# Designing a minibinder for a DUF3126 protein

The target was a DUF3126 domain-containing protein from Pseudomonadota.

Target sequence: MKKDELAKLQAYLRKTFGAPSLEVRPQPKKDDMAEVFINGEFVAALYREEDEGEISYQLQMAILDMDLEGV

Starting binder sequence: SKEEMKELYSELMSNLKVEEEINENGEKIYVVSVDVEYEGEVYYLRIYLKEPPENVSKEEIFKKFVKILMYYGILKNVKFEEEALEAALQ

Folding the sequences together gives this model.
Amino acid sequence: MKKDELAKLQAYLRKTFGAPSLEVRPQPKKDDMAEVFINGEFVAALYREEDEGEISYQLQMAILDMDLEGV
Amino acid sequence: SKEEMKELYSELMSNLKVEEEINENGEKIYVVSVDVEYEGEVYYLRIYLKEPPENVSKEEIFKKFVKILMYYGILKNVKFEEEALEAALQ
């Protein structure tokens, strides 16, 4: 994923979630993936998809049972 | 299993790389990373620390990476892995 593409996704997610510390960083081993961090904690994966000539992005957050134990 | 988690702890903790970065606020952060192979795919895993990794407990660092591995589905059976994690950290 390109640098300007990641910057736009970061700005959108920061605005959408009200999370100014949110960072979108590339997965160095996977060109179609990025990783979302909040305050240095990995929270979600981003996938770039192309379907029928249209580009979209999937934000995938796994919520583990252990994530809920601390609340 | 306990044995598998102890092997993971040893392998992961001995292969960590540490790099320094400057975040968007001009603050120094420490990037602790490792490459993990799973089913023919290699994943670059990373965590960010605000202090040197030698000042952070190894147990906390390991737990952060285990959680990422669970997000990717590389660690399965979350309940048994949690028990094995506690045994590996003793």
């Amino acid at each position: 994923m390109k640098k300007d593409e990641l910057a736009k996704l970061q700005a959108y997610l920061r605005k959408t979630f009200g999370a100014p510390s949110l960072e979108v960083r590339p997965q160095p081993k996977k060109d179609d993936m990025a990783e979302v961090f909040i305050n240095g904690e990995f929270v979600a994966a981003l996938y770039r998809e192309e379907d029928e000539g249209e580009i979209s992005y999937q934000l995938q957050m796994a919520i583990l049972d252990m994530d809920l134990e601390g609340v | 299993s306990k044995e598998e988690m102890k092997e993971l702890y040893s392998e992961l903790m001995s292969n960590l790389k540490v790099e320094e970065e400057i975040n968007e606020n001009g603050e120094k952060i420490y990037v602790v990373s490792v490459d993990v192979e799973y089913e023919g795919e290699v994943y670059y895993l990373r965590i960010y620390l605000k202090e040197p990794p030698e000042n952070v407990s190894k147990e906390e660092i390991f737990k952060k990476f285990v959680k990422i591995l669970m997000y990717y589905g590389i660690l399965k059976n979350v309940k048994f892995e949690e028990e094995a994690l506690e045994a590996a950290l003793q």

All structures and all effects of sequence changes were inferred from computational predictions, not measured.

## The binder's loops and third strand

The first trial made the substitution L75P in a binder loop. The starting design, which served as the first baseline, could not be placed reliably on the target, so L75 had no identifiable partners. Predicted affinity stayed about the same. The placement remained uncertain with proline, and leucine was retained.

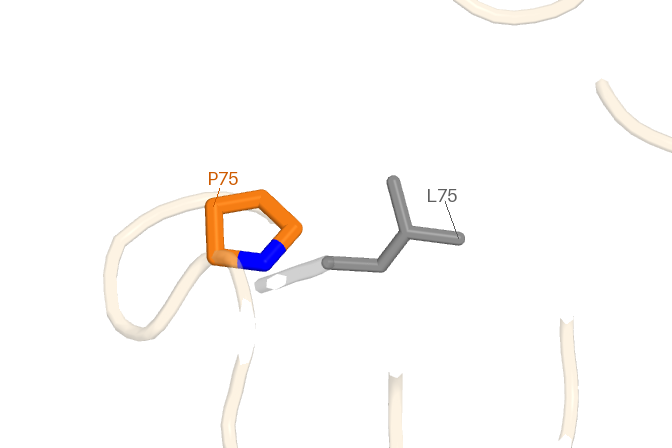
L75P, with the old binder laid onto the new pose: the old side chain is gray and the new one orange, while target residues, blue in other close-ups, are too distant to appear. Each close-up shows one of several predicted models, with close polar atoms joined by dashes; the text follows the consensus of the predictions, so the two can differ.

Trial 2 shortened an acidic loop residue with E24D, again with no dependable contacts for the original side chain. Computed binding hardly moved. The complex still had no trustworthy arrangement, and E24 stayed.

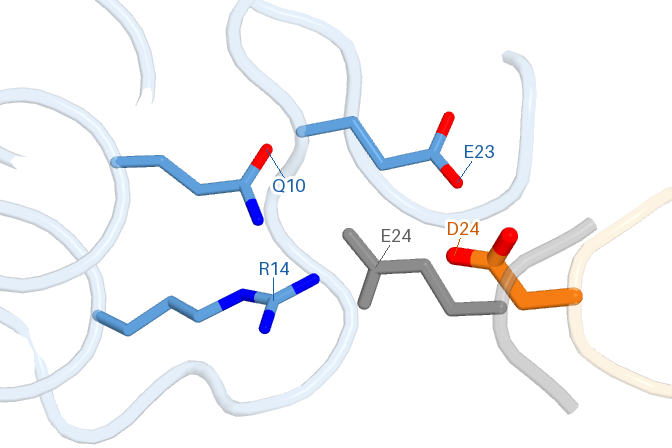
E24D, with target residues Q10, R14 and E23.

Trial 3 introduced Y44T in strand 3, replacing a tyrosine whose partners were likewise undefined. Predicted affinity increased greatly, and this variant became the baseline. The binder now took up a definite position, with T44 making a backbone hydrogen bond to target Q27 and resting against target P28. Threonine is compact and favors strands, so it probably allowed a close backbone approach that the bulky ring had obstructed.

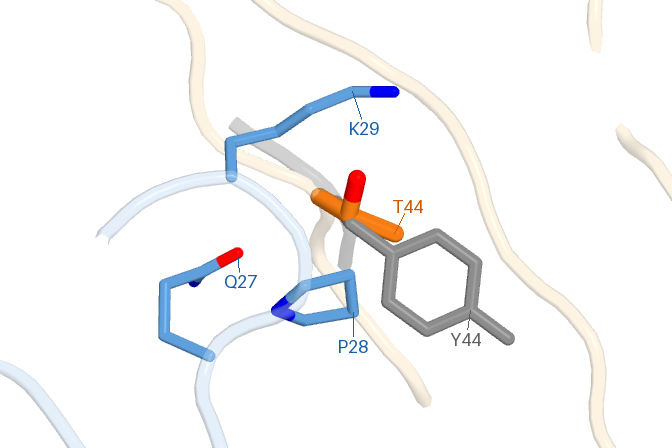
Y44T beside target Q27, P28 and K29.

## Helix 2 and the sheet

In trial 4, Y71W enlarged a residue of binder helix 2 that lay against target F42, L64, A62 and D67 and hydrogen-bonded to D67. Computed binding went down, so tyrosine was kept. Tryptophan still met target F42 and A62 but exchanged L64 and D67 for A44, A45, Q60 and M61, while binder M70 lost touch with target M66. The larger ring apparently could not fit without disturbing the helix's other contacts.

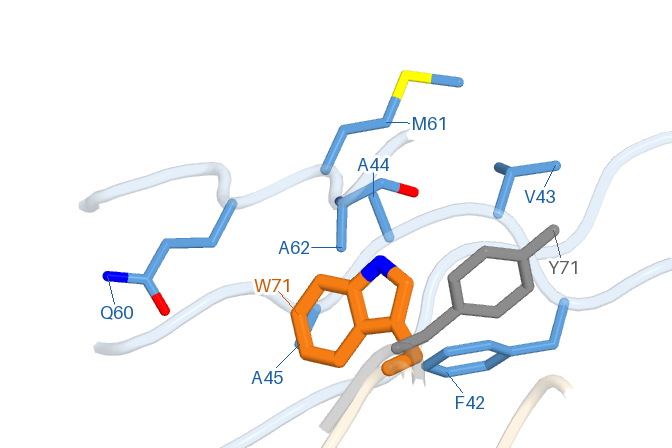
Y71W among target F42, V43, A44, A45, Q60, M61 and A62.

Trial 5 tested K67N on the same helix, where lysine leaned on target M66 and formed a salt bridge with target D67. Predicted affinity decreased, and the substitution was dropped. Asparagine only grazed target L64 and M66, and binder M70 again parted from M66. A short, neutral amide probably lacked both the reach and the charge that made lysine useful.

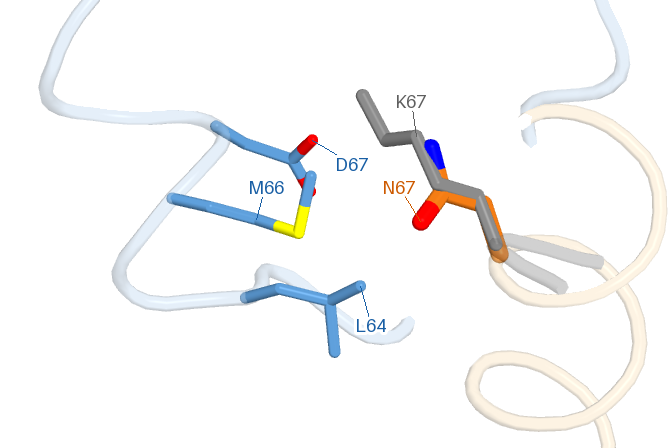
K67N near target L64, M66 and D67.

Trial 6 moved to strand 2 with D35E, lengthening an aspartate that was salt-bridged to target K29. Computed binding fell, and D35 remained. Glutamate preserved the bridge and also packed against K29, so the contacts did not explain the loss. One possibility was the greater cost of holding a more flexible side chain still.

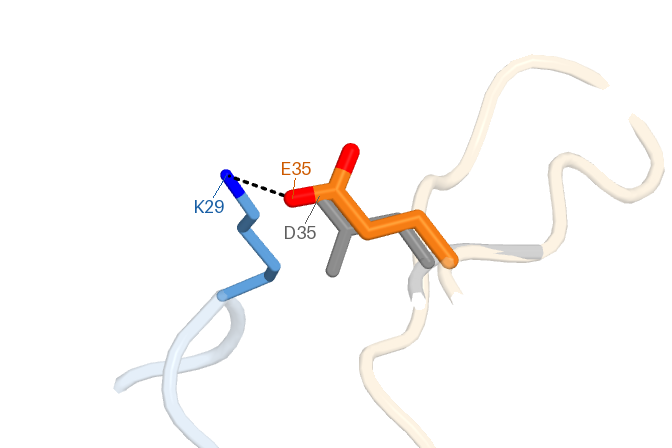
D35E and target K29.

The substitution in trial 7 was R46L, in strand 3. Arginine had hydrogen-bonded to the backbone of target P26, rested on target P28 and paired with the charge of target E35. The result was a decrease in predicted affinity, which left the baseline unchanged. Leucine kept only the P28 contact, apparently offering too little in return for the lost polar interactions.

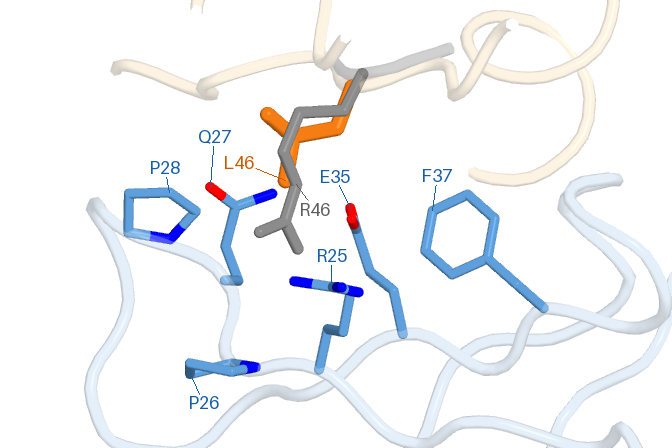
R46L, with target R25, P26, Q27, P28, E35 and F37.

Trial 8 made Y71L, removing the ring that touched target F42, A62, L64 and D67, together with its hydrogen bond to D67. Computed binding went down, and the baseline kept tyrosine. Leucine reached only target F42 and A62, suggesting that in this background it filled the site less completely.

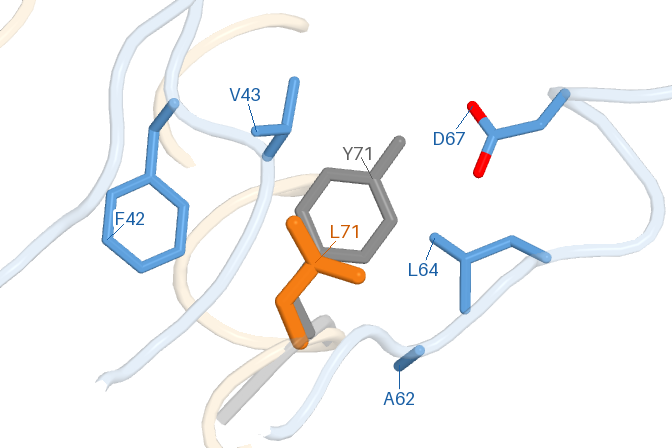
Y71L among target F42, V43, A62, L64 and D67.

Trial 9 applied R46T to the arginine that engaged target P26, P28 and E35. Predicted affinity increased, and T46 was carried forward. Threonine merely brushed target F37, so direct contacts did not account for the gain. Nor was removing arginine sufficient, since leucine had done that too. A small, β-branched residue may have steadied the strand or let it settle closer to the target.

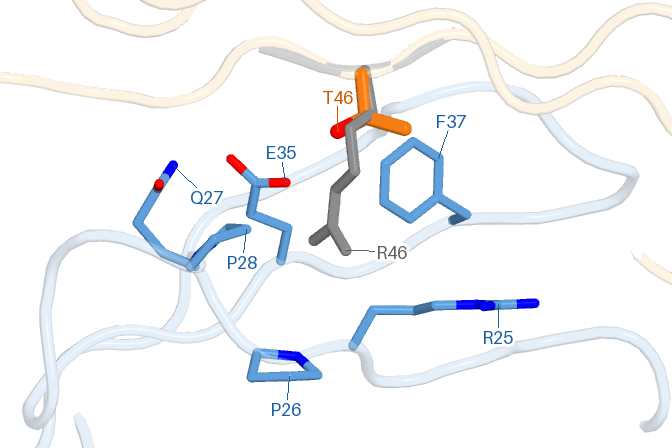
R46T, with target R25, P26, Q27, P28, E35 and F37.

## Around target M66, K29 and their neighbors

Trial 10 placed F80S in a binder loop, where phenylalanine had no consistent contact with the target. Computed binding went up, and S80 joined the baseline. Serine made only glancing contact with target M66, too little to explain the result. A small polar residue may simply have suited the loop better than a large hydrophobic one.

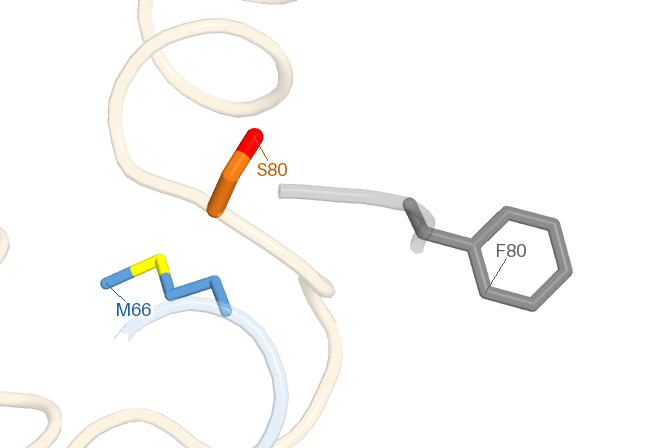
F80S near target M66, with the old binder laid onto the new pose.

In trial 11, V42D put a negative charge in strand 3, where valine lay against target K29. Predicted affinity was essentially unchanged, and valine stayed. Aspartate also packed against K29, as binder D35 now did, but it formed no salt bridge of its own. Placing opposite charges side by side was evidently not enough.

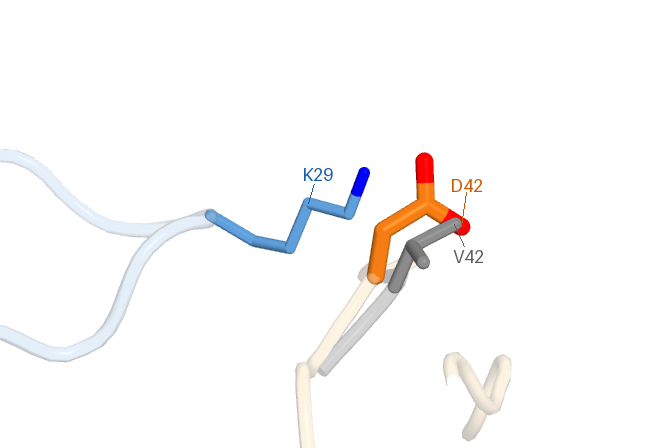
V42D beside target K29.

Trial 12 tested T44I at the residue that bonded through the backbone to target Q27 and touched target P28. Computed binding dropped, so threonine was retained. Isoleucine kept both interactions and also reached target K29, but the salt bridge from binder D35 to K29 disappeared. The extra bulk may have displaced the lysine. Taken with the original tyrosine, this suggested that room at position 44 was limited.

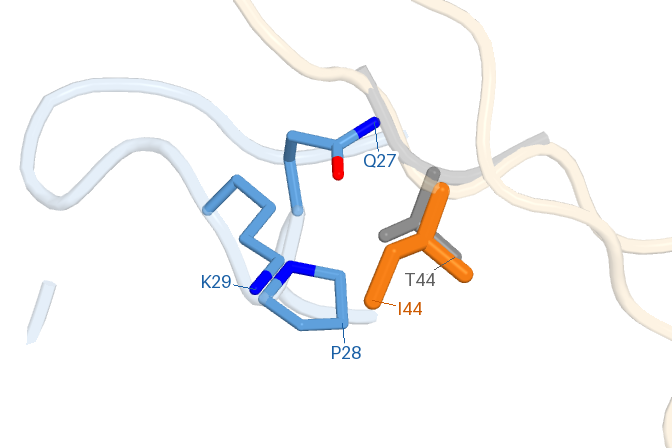
T44I beside target Q27, P28 and K29.

Trial 13 made E21D in strand 1, shortening a glutamate that formed a salt bridge with target R25. There was no appreciable change in predicted affinity, and E21 remained. Aspartate had no lasting contact with the target, which implied that this bridge contributed little.

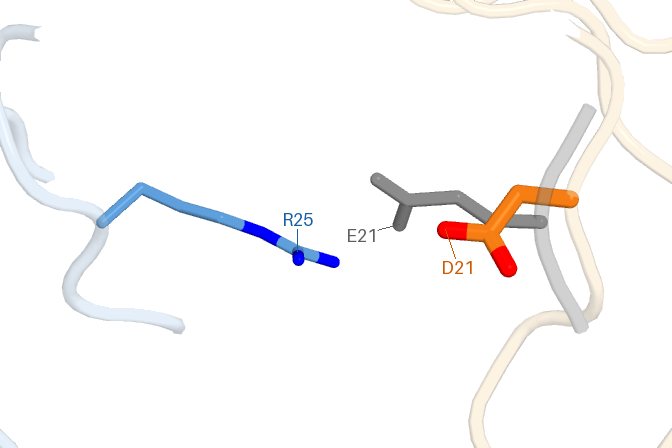
E21D and target R25.

Trial 14 introduced E41W in strand 3, where glutamate both lay along target K30 and formed a salt bridge with it. Predicted affinity decreased, and the variant was set aside. Tryptophan still touched K30 but could not pair with its charge, and binder Y43 lost contact with target M33. Either loss could have contributed.

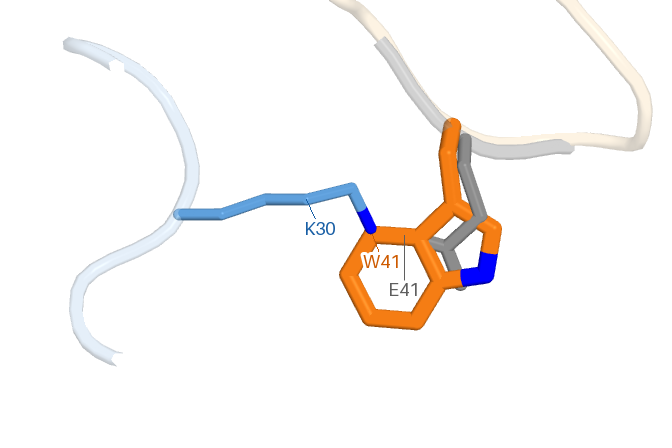
E41W and target K30.

## The hydrophobic surfaces around target F37 and L64

Trial 15 combined E21Q and M70Y. Binder E21 had been salt-bridged to target R25, while M70, in helix 2, had rested on target L64 and M66. Computed binding went down sharply, and neither substitution was kept. The binder could no longer be positioned with confidence, and this trial alone could not assign the loss to either change.

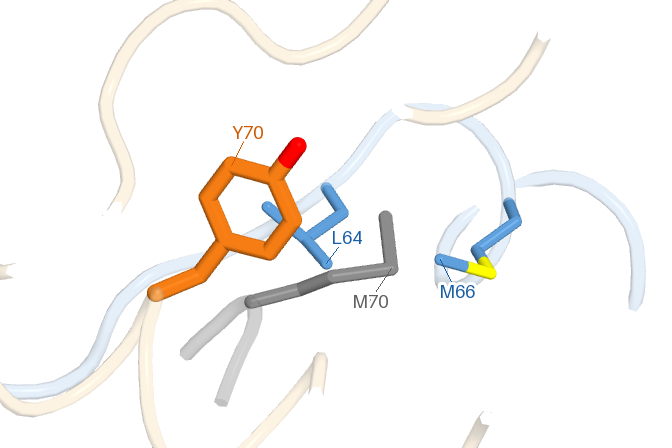
M70Y, one of the paired substitutions, with target L64 and M66.

Trial 16 paired Y48L with Y71L. In strand 3, Y48 had hydrogen-bonded to target R25 and packed against target R25, F37 and G40. Binder Y71 had contacted target F42, A62, L64 and D67, with a hydrogen bond to the last. Predicted affinity increased, and both leucines entered the baseline.

Both hydrogen bonds were gone, but L48 kept the tyrosine's packing partners, and L71 met target F42, A62 and L64. Elsewhere, binder T46, K67 and S80 settled against target F37, L64 and M66, respectively, although binder M70 left M66. The smaller side chains may have let the surfaces fit more closely. Y71L alone had lowered computed binding before R46T and F80S were present, and Y48L was never tested alone, so neither could be credited separately.

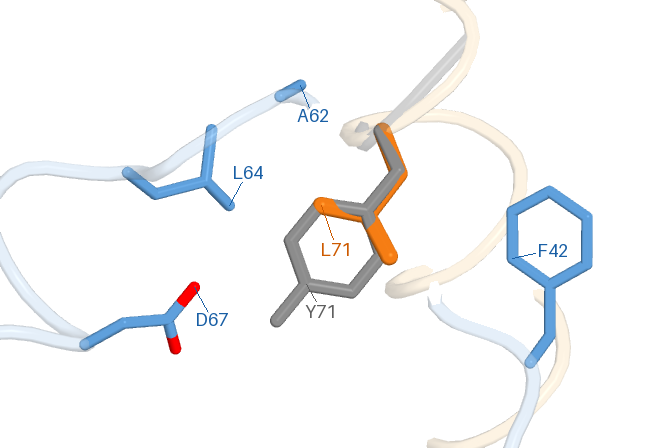
Y71L, one of the paired substitutions, with target F42, A62, L64 and D67.

In trial 17, L48P replaced the leucine that covered target R25, F37 and G40. A large decrease in predicted affinity followed, and leucine stayed. Proline touched only F37, and binder T46 lost its own contact with that residue, although binder Y43 gained one with target Q27. Proline restricts the backbone and lacks an amide hydrogen, so it probably distorted strand 3.

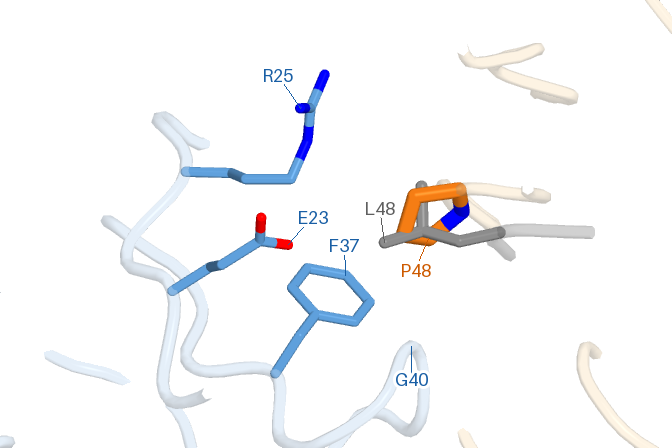
L48P, with target E23, R25, F37 and G40.

Trial 18 tested M70Y alone, at a methionine that now touched only target L64. Computed binding fell steeply, and M70 was retained. Tyrosine still met L64, but binder L71 shifted from that residue toward target A44 and M61. Binder K67 lost target M66, binder E24 lost a hydrogen bond to target Q10, and binder Y72 gained one to target Q27. Such scattered changes suggested that the rigid ring had shifted the whole binder. They also made M70Y the likelier cause of the loss in trial 15.

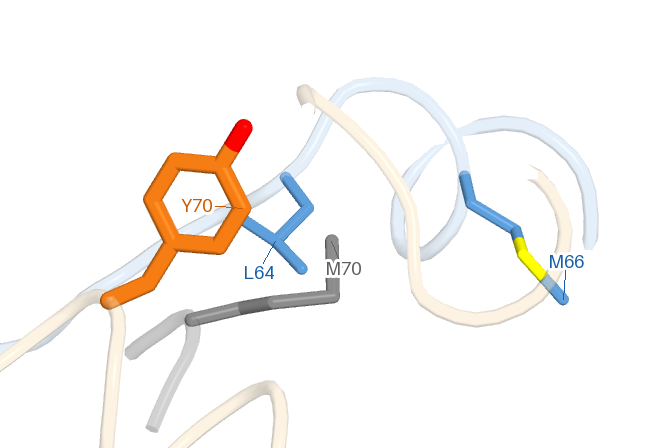
M70Y beside target L64 and M66.

## The complete interface

The highest-ranked design was the variant from trial 16, which carried Y44T, R46T, Y48L, Y71L and F80S. Its predicted affinity was far above that of the starting design, and its interface was modelled with confidence.

Final binder sequence: SKEEMKELYSELMSNLKVEEEINENGEKIYVVSVDVEYEGEVYTLTILLKEPPENVSKEEIFKKFVKILMLYGILKNVKSEEEALEAALQ

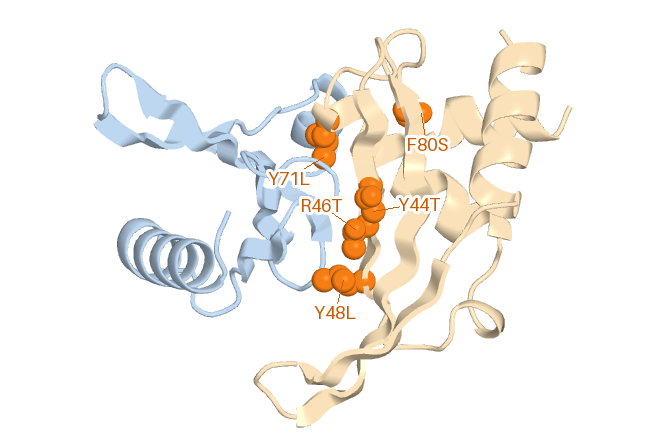
The final complex, with the target in pale blue, the binder in pale orange and the side chains that differ from the start as orange spheres.

Along binder strand 3, the predictions favored compact side chains compatible with a sheet. These were threonine at 44 for the backbone approach to target Q27 and P28, threonine at 46 against target F37, and leucine at 48 over target R25, F37 and G40. Larger residues at 44 or 46 and proline at 48 were disfavored.

On helix 2, they favored a closely fitting hydrophobic face. Binder I68, L71 and Y72 gathered around target F42, with Y72 also hydrogen-bonding to target E35, and the flexible M70 lay on target L64. Positions 68 and 72 were never varied, and leucine at 71 was supported only alongside L48 in the later background. Tryptophan at 71 and especially tyrosine at 70 were the residues to avoid.

Around this core, the predictions favored complementary charges of suitable length: binder D35 for target K29, binder E41 for target K30, and binder K67 for target D67. The bridge from binder E21 to target R25 appeared dispensable, and a small polar residue was preferred to phenylalanine at loop position 80. Overall, computed binding benefited more from side chains that fitted the available space than from added bulk.